A tyrosine on a β-strand offered its side chain to an antibody's heavy-chain CDR3, at a site that also held a cluster of acidic residues and a tryptophan-bearing loop. The target was the molybdopterin synthase sulfur carrier subunit from Alphaproteobacteria, and the binder was an Fv. None of these antibodies was made or assayed; all structures and binding effects were computed.

Target sequence: MVKVYLWSGLRSLTDGKEAVDIEASNIREVLDGLQNAYPELKAPIAAGVSVAVDGKIISSDLTTSVSEESEIYLMQKLRGG

Starting Fv: VH: EVQLVQSGAEVKKPGESLKISCKGSGYTSTLKSVGWVRQMPGKGLEWMGIIYLGRSNIRYSPSFQGQVTISADKSITTAYLQWSSLKASDTAMYYCARTGHFGFGGFGHWGQGTLVTVSS VL: DIVMTQTPLSSPVTLGQPASISCRSSQSLLDSDGFTFFYWLQQRPGQPPRLLIYEISERASGVPDRFSGSGAGTDFTLKISRVEAEDVGVYYCMQVSETGTTFGGGTKVEIK

Co-folded model of the target and the binder:
Amino acid sequence: MVKVYLWSGLRSLTDGKEAVDIEASNIREVLDGLQNAYPELKAPIAAGVSVAVDGKIISSDLTTSVSEESEIYLMQKLRGG
Amino acid sequence: EVQLVQSGAEVKKPGESLKISCKGSGYTSTLKSVGWVRQMPGKGLEWMGIIYLGRSNIRYSPSFQGQVTISADKSITTAYLQWSSLKASDTAMYYCARTGHFGFGGFGHWGQGTLVTVSS
Amino acid sequence: DIVMTQTPLSSPVTLGQPASISCRSSQSLLDSDGFTFFYWLQQRPGQPPRLLIYEISERASGVPDRFSGSGAGTDFTLKISRVEAEDVGVYYCMQVSETGTTFGGGTKVEIK
């Protein structure tokens, strides 16, 4: 289980939770697990997300590994204005 | 909830080495990162750097790169800040802090501080 | 380096009256994805800092609703609607970016 913290703009899509636990070992599995657990995240994730792992924003390498010791933030650009 | 407990006050002379500690304690072993902040007497806060325990990666403020060493021992949930040769200008309060659900880089929990006094 | 400039340096306030603290950054804190990593801290006399506000306007756990944050881009504000004796202390703004973390110089709030 990894703990994924959510930017405040995403919390309404996760039953108001500030963090969720997901079974995953890399970023792809984190995103897949989030969408499976919270279907309303599918649209924001499809539109594009920013993921930070241990203080580093991961732009493209979804195979980047994660563990239960990883500090993970999911951030979404949800609007054009 | 994690509490951060820092080592006690230090009185040192210029040129001496020093290693101070910040231990995560209480009800969880989920300490994932520890940042260090300096506050010189009567002055504001200065970010020194951060260590991420999972990957043991360290980030230093440019002002502190090469001036101090940040490290950790994950087996005892403890982070360290150390100097190889103290200067009088290192006299300050040193805080450790960790992030949590307060967003990227938000320091939601702080240690009590370690006062370091360096004088001839 | 992003420089954070706070005004005023000192804010003497009559008990029960509002206080307002400004923080200006040397460059926009709005990132390319529309996020801003901006925070307010409180340091009471003789105590470590504590987090008051994160994500510009979100109150940390246990922070009373008399504290509110606002702003965007380069200009941010912390307001205390009715200052209480326990609000005496120094308030710091803080930003986080890829180049690192920087703090404002602090604003001392005191009862006059």

Numbering is sequential along each chain, with no antibody scheme. Binder residues carry VH or VL, and unprefixed residues belong to the target.

At the start, CDR-H3 lay against the tyrosine, Y73, while CDR-H1 and CDR-H2 faced the acidic D54, E69 and E71. VL covered W7, S8, R11 and the stretch from M75 to K77. Each mutant was built on the best design so far, called the parent.

## Mutant 1: VH K32E and G100A

VH K32 rested against E69 and E71, and the backbone of VH G100 hydrogen-bonded to Y73. Under VH K32E and VH G100A, predicted binding was severely impaired.

The mutant could not be placed reliably on the target. A glutamate facing acids may have been repelled, and the added methyl may have crowded CDR-H3, but the effects could not be separated.

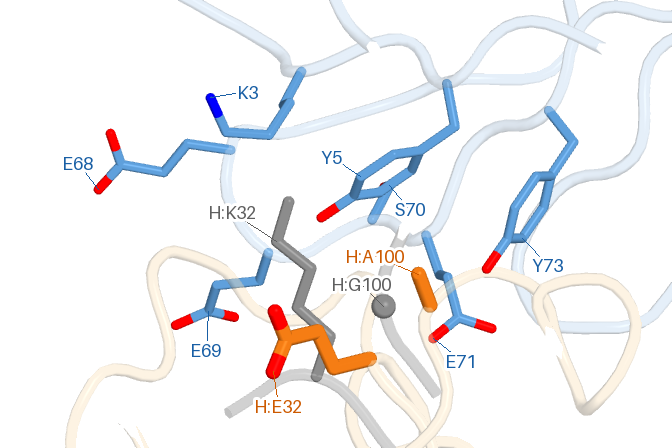
VH K32E and VH G100A are overlaid on the parent's pose near E69, E71 and Y73, with old side chains gray, new ones orange and target residues blue. Here and below, any dashes link polar atoms that lie close in one sampled model; the text goes by what most predictions agree on, which may be fewer bonds.

## Mutant 2: VH G54A

VH G54A added a methyl to a CDR-H2 glycine that only grazed E69. Here is what it did in the model: it left affinity about unchanged.

The alanine settled against E69, while framework residue VH K74 lost its packing there. One contact seemingly replaced another, and the parent was kept.

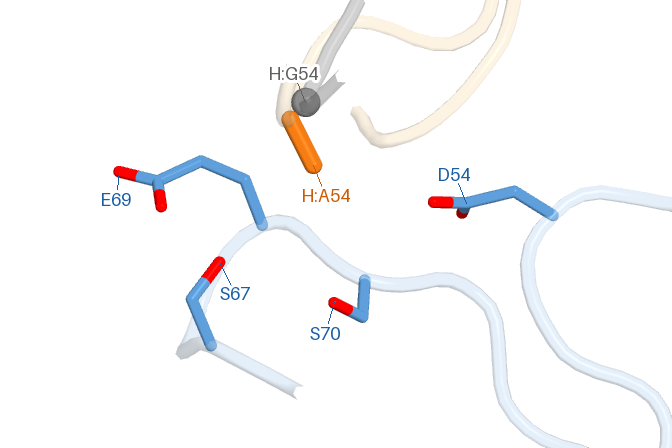
VH G54A is shown with D54, S67, E69 and S70.

## Mutant 3: VH K32R and S33R

Arginines replaced VH K32, which lay against E69 and E71, and VH S33, which hydrogen-bonded to E71. In the prediction, this mutant looked like a far worse binder than the parent.

No dependable binding geometry emerged. Positive charge should suit an acidic patch, so the likelier trouble was fitting such bulky groups side by side.

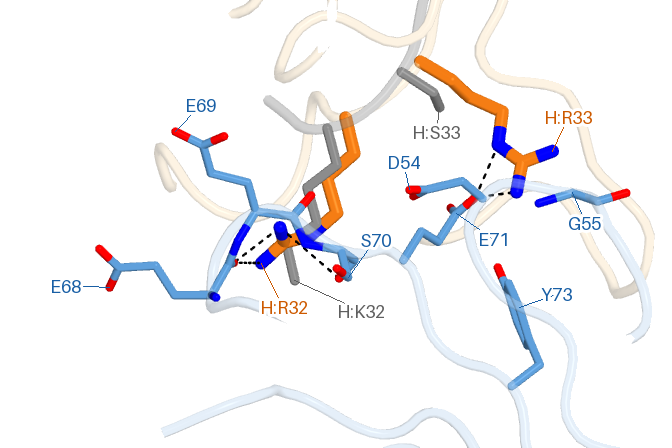
VH K32R and VH S33R are shown near D54, E69, E71 and Y73.

## Mutant 4: VH T99W and G103F

These edits put aromatic rings into CDR-H3, where VH T99 hydrogen-bonded to E71 and the backbone of VH G103 to Y73. As I read the prediction, the pair was a heavy loss for binding.

The complex was too uncertain to inspect. Tryptophan removed the threonine hydroxyl, and either ring could have kept the loop from approaching the strand.

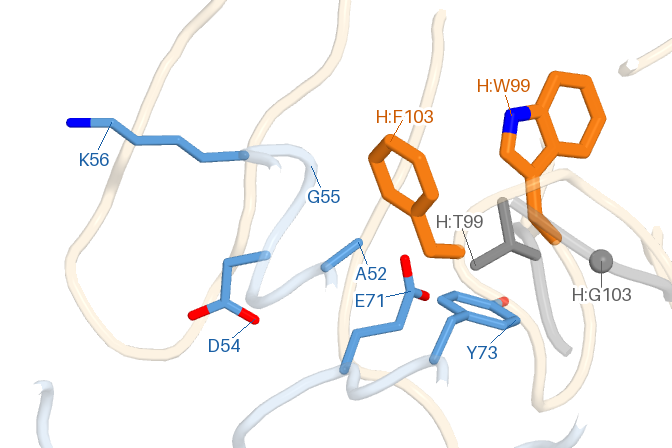
VH T99W and VH G103F are superimposed on the parent's pose near D54, G55, E71 and Y73.

## Mutant 5: VH H101Y and VL T36Y

Tyrosines replaced VH H101, which leaned on Y5, and VL T36, which brushed W7. Probably, going by the model, they left the antibody binding much less tightly.

There was no trustworthy pose to explain why. Both edits added bulk, so crowding at either position was plausible.

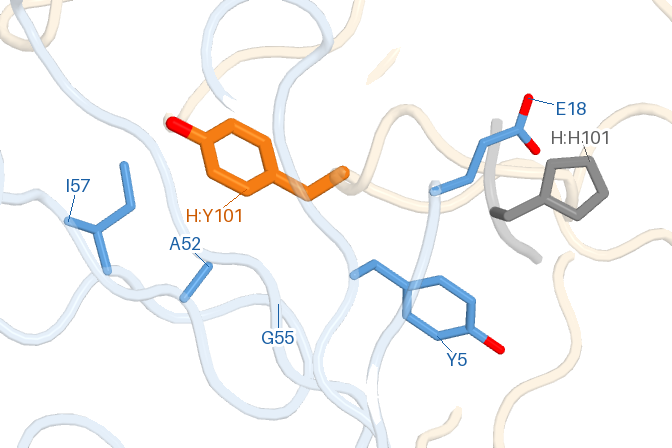
VH H101Y is overlaid on the parent's pose, with target residues including Y5 and E18.

## Mutant 6: VH Y52F and VL F35N

VH Y52F removed a hydroxyl from a ring lying on D54 and G55. VL F35N replaced a ring nestled among W7, M75, Q76 and K77. Predicted binding under the pair was essentially preserved, and the parent stayed.

VH F52 kept the same neighbours, VL N35 made only glancing contacts, and VL D33 gained a backbone-to-backbone hydrogen bond with L78. A neutral pair can mean either that both edits are harmless or that they cancel.

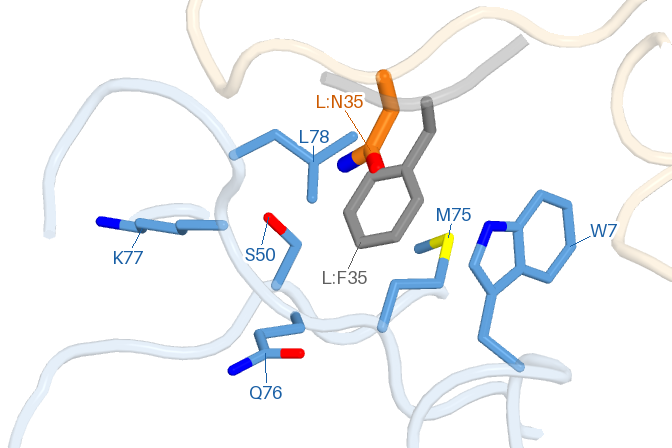
VL F35N is shown among W7, S50, M75, Q76, K77 and L78.

## Mutant 7: VH R55K and H101G

Lysine replaced VH R55, which formed a salt bridge with D54 and a hydrogen bond to the S65 backbone. Glycine replaced VH H101, which touched Y5. Here is what the pair did: it raised predicted affinity, and the mutant became the parent.

VH K55 merely skimmed S65, but the backbone of VH G101 now hydrogen-bonded to Y73. VH F104 reached I57 and VL D33 bonded to the L78 backbone, while VL E55 lost its packing against S8. Glycine may have let CDR-H3 seat more closely, although neither edit was tried alone.

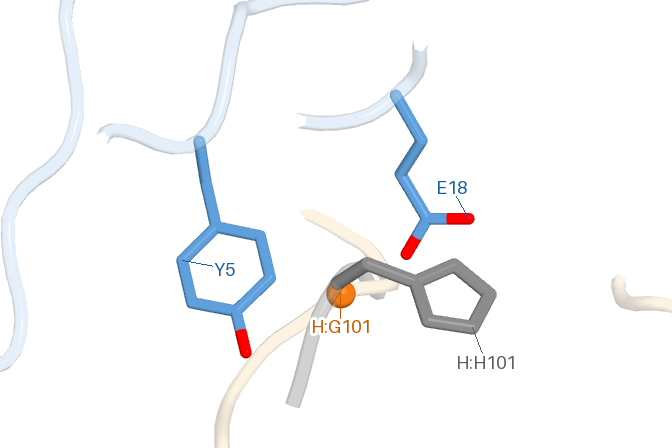
VH H101G is shown with Y5 and E18.

## Mutant 8: VH G103R and VL D33S

Arginine replaced VH G103, whose backbone bonded to Y73. Serine replaced VL D33, which lay against K77 and hydrogen-bonded to S50 and the L78 backbone. The modelled mutant looked like a much weaker binder than its parent.

VH R103 formed a salt bridge with E18, but VL S33 kept only faint contacts. VH F104 left I57, and VH K32 shifted from E69 and S70 to the E68 backbone. The new salt bridge apparently could not repay such widespread losses.

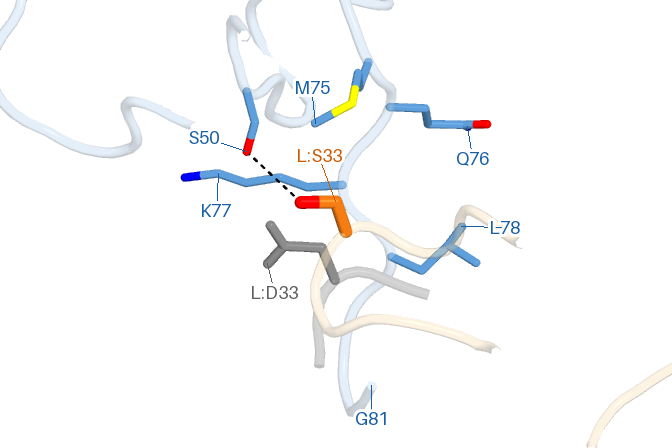
VL D33S is shown near S50, K77 and L78.

## Mutant 9: VH Y52F

This time VH Y52F came alone, altering the ring that covered D54 and G55. To my reading, the computed result was a loss for binding.

Phenylalanine touched the same residues, so the contacts did not explain the drop. The hydroxyl may simply have suited these polar, acidic surroundings.

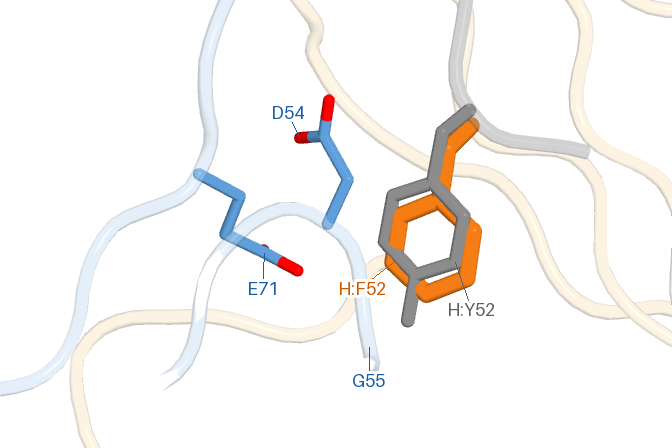
VH Y52F is shown with D54, G55 and E71.

## Mutant 10: VH F104V

VH F104V shrank a CDR-H3 side chain that spanned A52, G55, I57 and Y73. By the prediction, it probably left the antibody binding less tightly.

Valine touched Y73 and M75 but gave up the rest, and VH G100 lost its backbone bond to Y73. A short, branched side chain seemed unable to cover the surface that the ring had.

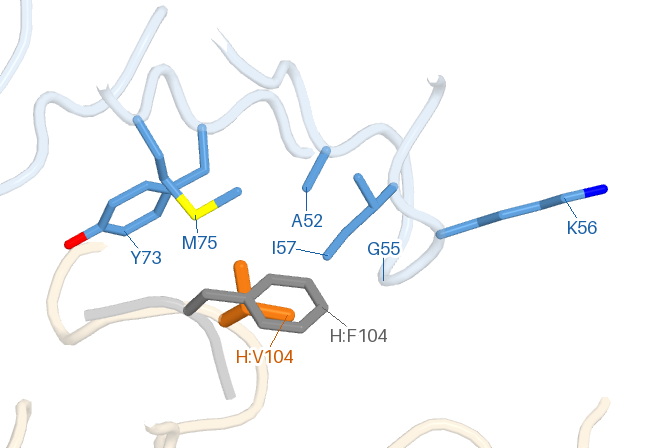
VH F104V is shown near A52, G55, I57, Y73 and M75.

## Mutant 11: VH G101L

VH G101L restored a side chain where the parent's glycine bonded to Y73 through its backbone. Computed binding under this edit was badly impaired.

No convincing complex was found. Along with the earlier tyrosine mutant, this suggested that the position favored minimal bulk, or a backbone shape that glycine adopts most easily.

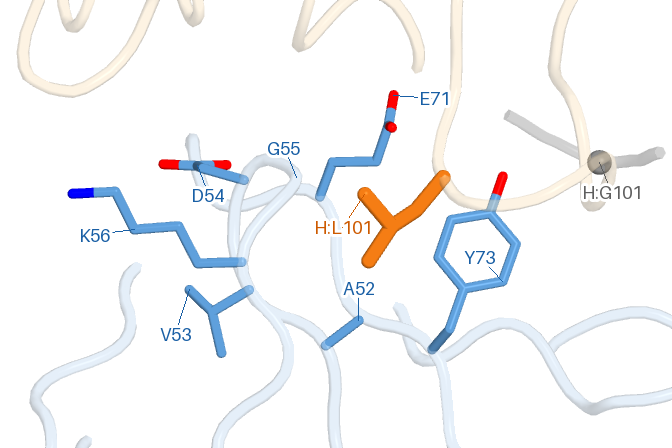
VH G101L is laid over the parent's pose near A52, D54, G55, E71 and Y73.

## Mutant 12: VH G105H and VL Y54W

Histidine replaced VH G105, in light contact with Y73, and tryptophan replaced framework residue VL Y54, which hydrogen-bonded to R11. Here is what they did: they sharply lowered predicted affinity.

The antibody's placement was unresolved. Crowding in CDR-H3, loss of the tyrosine's bond to R11, or both could have been responsible.

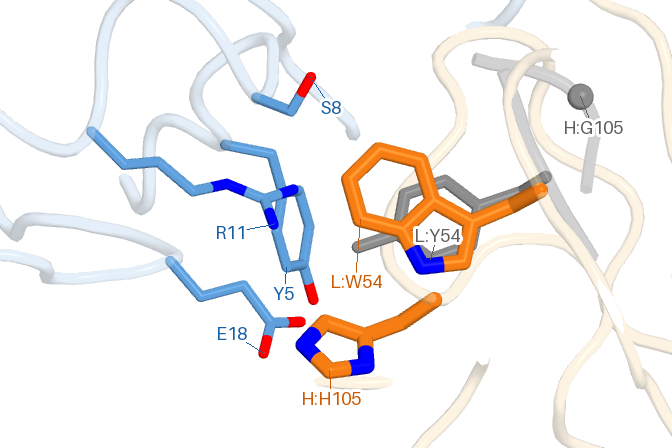
VH G105H and VL Y54W are overlaid on the parent's pose with Y5, S8, R11 and E18.

## Mutant 13: VH G103E

VH G103E put an acid in place of a glycine whose backbone bonded to Y73. In the model, it looked like a far poorer binder than the parent.

That bond survived, but VH F104 lost I57, VL E58 lost S8, and VH K32 moved its hydrogen bond from the S70 backbone to that of E68. Similar shifts had accompanied arginine here, which pointed to the presence of a side chain more than to its charge.

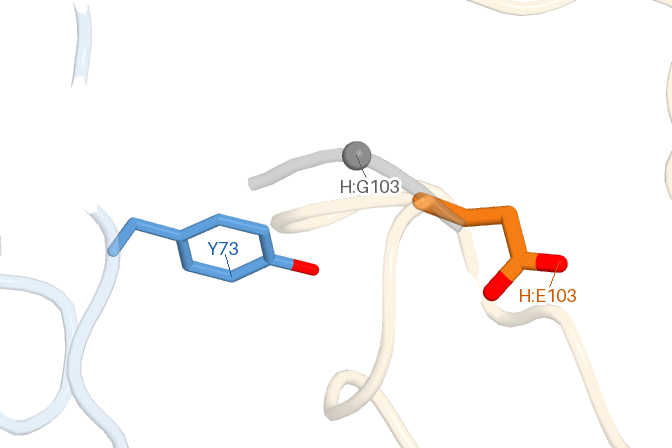
VH G103E is shown beside Y73.

## Mutant 14: VH S33N and F104N

Asparagines replaced VH S33, a hydrogen-bond partner of E71, and VH F104, which covered A52, G55, I57 and Y73. As I saw it, the pair was a predicted loss for binding.

VH N33 hardly reached E71. VH N104 kept A52 and G55 and bonded to the G55 backbone, but relinquished I57 and Y73. VH G100 switched its bond from Y73 to E71, VH Y52 lost G55, and VL D33 lost its bond to S50. The new polar contacts were presumably a poor exchange.

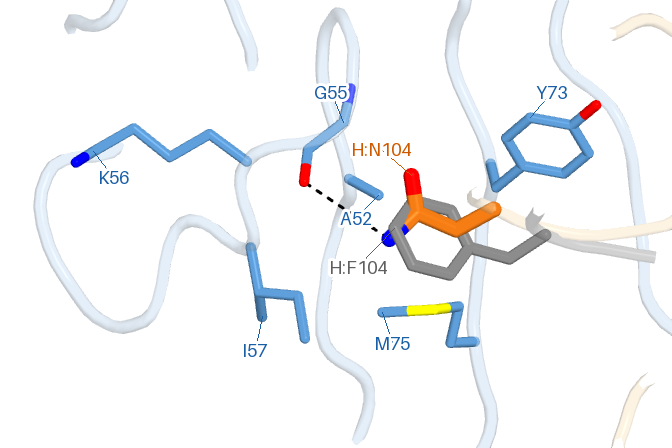
VH F104N is shown near A52, G55, I57 and Y73.

## Mutant 15: VH Y52R

VH Y52R introduced a positive charge where tyrosine lay over D54 and G55. Probably, to judge from the computation, it left the antibody binding far less tightly.

Arginine touched the same residues without forming a salt bridge. VH K55 gained contact with D54 and VH K32 traded E69 for the E68 backbone, while VH F104 lost I57 and VL D33 its bond to S50. The tyrosine ring may have helped position the wider interface.

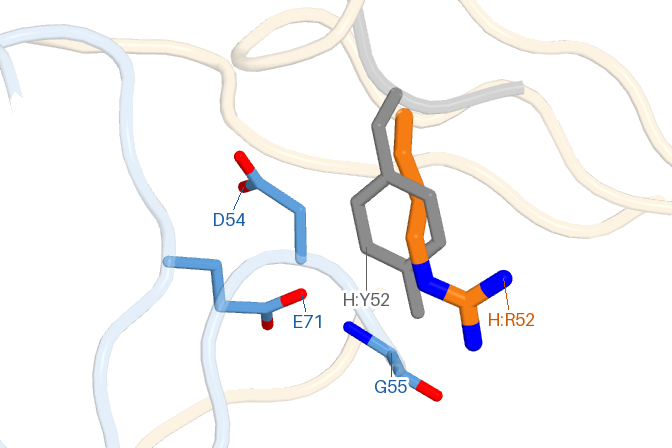
VH Y52R is shown with D54, G55 and E71.

## Mutant 16: VL F35N

VL F35N now came alone, removing a CDR-L1 ring that contacted W7, S50, M75, Q76 and K77. Predicted binding under this edit was improved, and the mutant became the parent.

Asparagine hydrogen-bonded to the Q76 backbone, and VH F104 gained M75, although VL E55 lost W7. A well-placed amide apparently served better than broad aromatic contact. In mutant 6, VH Y52F may have cancelled this benefit, though that parent differed and the Q76 bond was absent.

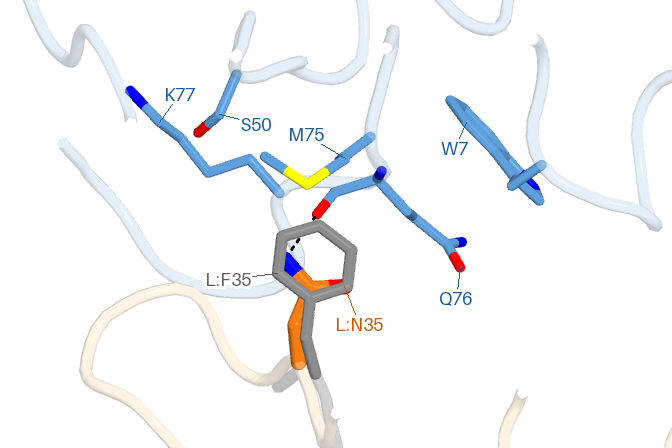
VL F35N is shown among W7, S50, M75, Q76 and K77.

## Mutant 17: VH K32M

VH K32M removed the charge from a lysine that ran along E69, S70 and E71 and hydrogen-bonded to the S70 backbone. Here is what it did: it greatly lowered computed affinity.

Methionine retained only the contact with E71. Since the side chains are similar in size, the loss implicated lysine's ammonium group, which can both donate hydrogen bonds and complement nearby acids.

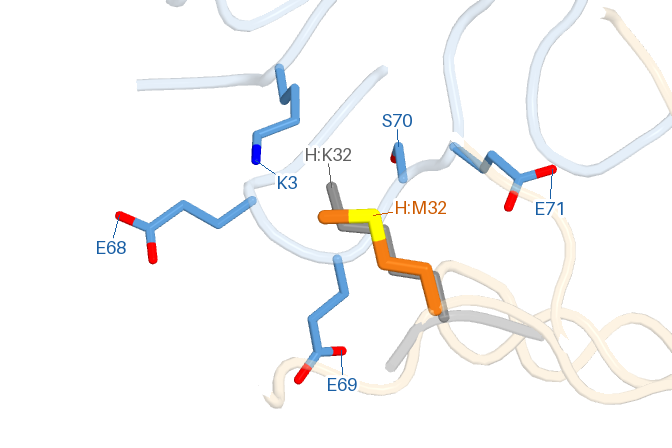
VH K32M is shown near E68, E69, S70 and E71.

## What the predictions favored

The best design was mutant 16, carrying VH R55K, VH H101G and VL F35N. It was predicted to bind far better than the starting Fv.

Final Fv: VH: EVQLVQSGAEVKKPGESLKISCKGSGYTSTLKSVGWVRQMPGKGLEWMGIIYLGKSNIRYSPSFQGQVTISADKSITTAYLQWSSLKASDTAMYYCARTGGFGFGGFGHWGQGTLVTVSS VL: DIVMTQTPLSSPVTLGQPASISCRSSQSLLDSDGNTFFYWLQQRPGQPPRLLIYEISERASGVPDRFSGSGAGTDFTLKISRVEAEDVGVYYCMQVSETGTTFGGGTKVEIK

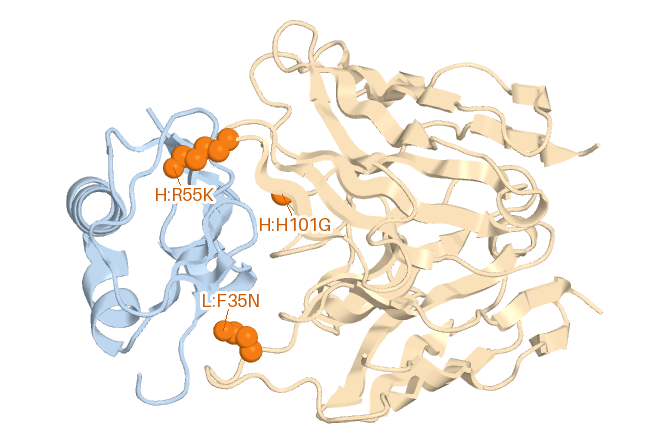
The whole final complex shows the target in pale blue, the binder in pale orange, and side chains that differ from the start as orange spheres.

Around Y73, the predictions favored a glycine-rich CDR-H3 that hydrogen-bonded through its backbone, with the ring of VH F104 spread across A52, G55, I57, Y73 and M75. Single edits supported glycine at VH 101 and VH 103; the evidence at VH 100 and VH 105 came only from pairs.

At the acidic patch, they favored lysine at VH 32 and tyrosine at VH 52. The small hydroxyl side chains of VH S33 and VH T99 bonded to E71, and VH K74 formed a salt bridge with E69. On the light-chain side, they favored compact polar residues, with VL D33 bonding to S50 and L78 and VL N35 to Q76. VL F37 covered I57 and M75, while VL Y54 and VL E55 held R11 and S8.

The changes to avoid, by these predictions, were adding bulk to the CDR-H3 glycines, shrinking VH F104, removing the charge of VH K32, and introducing arginine merely because the target surface was acidic.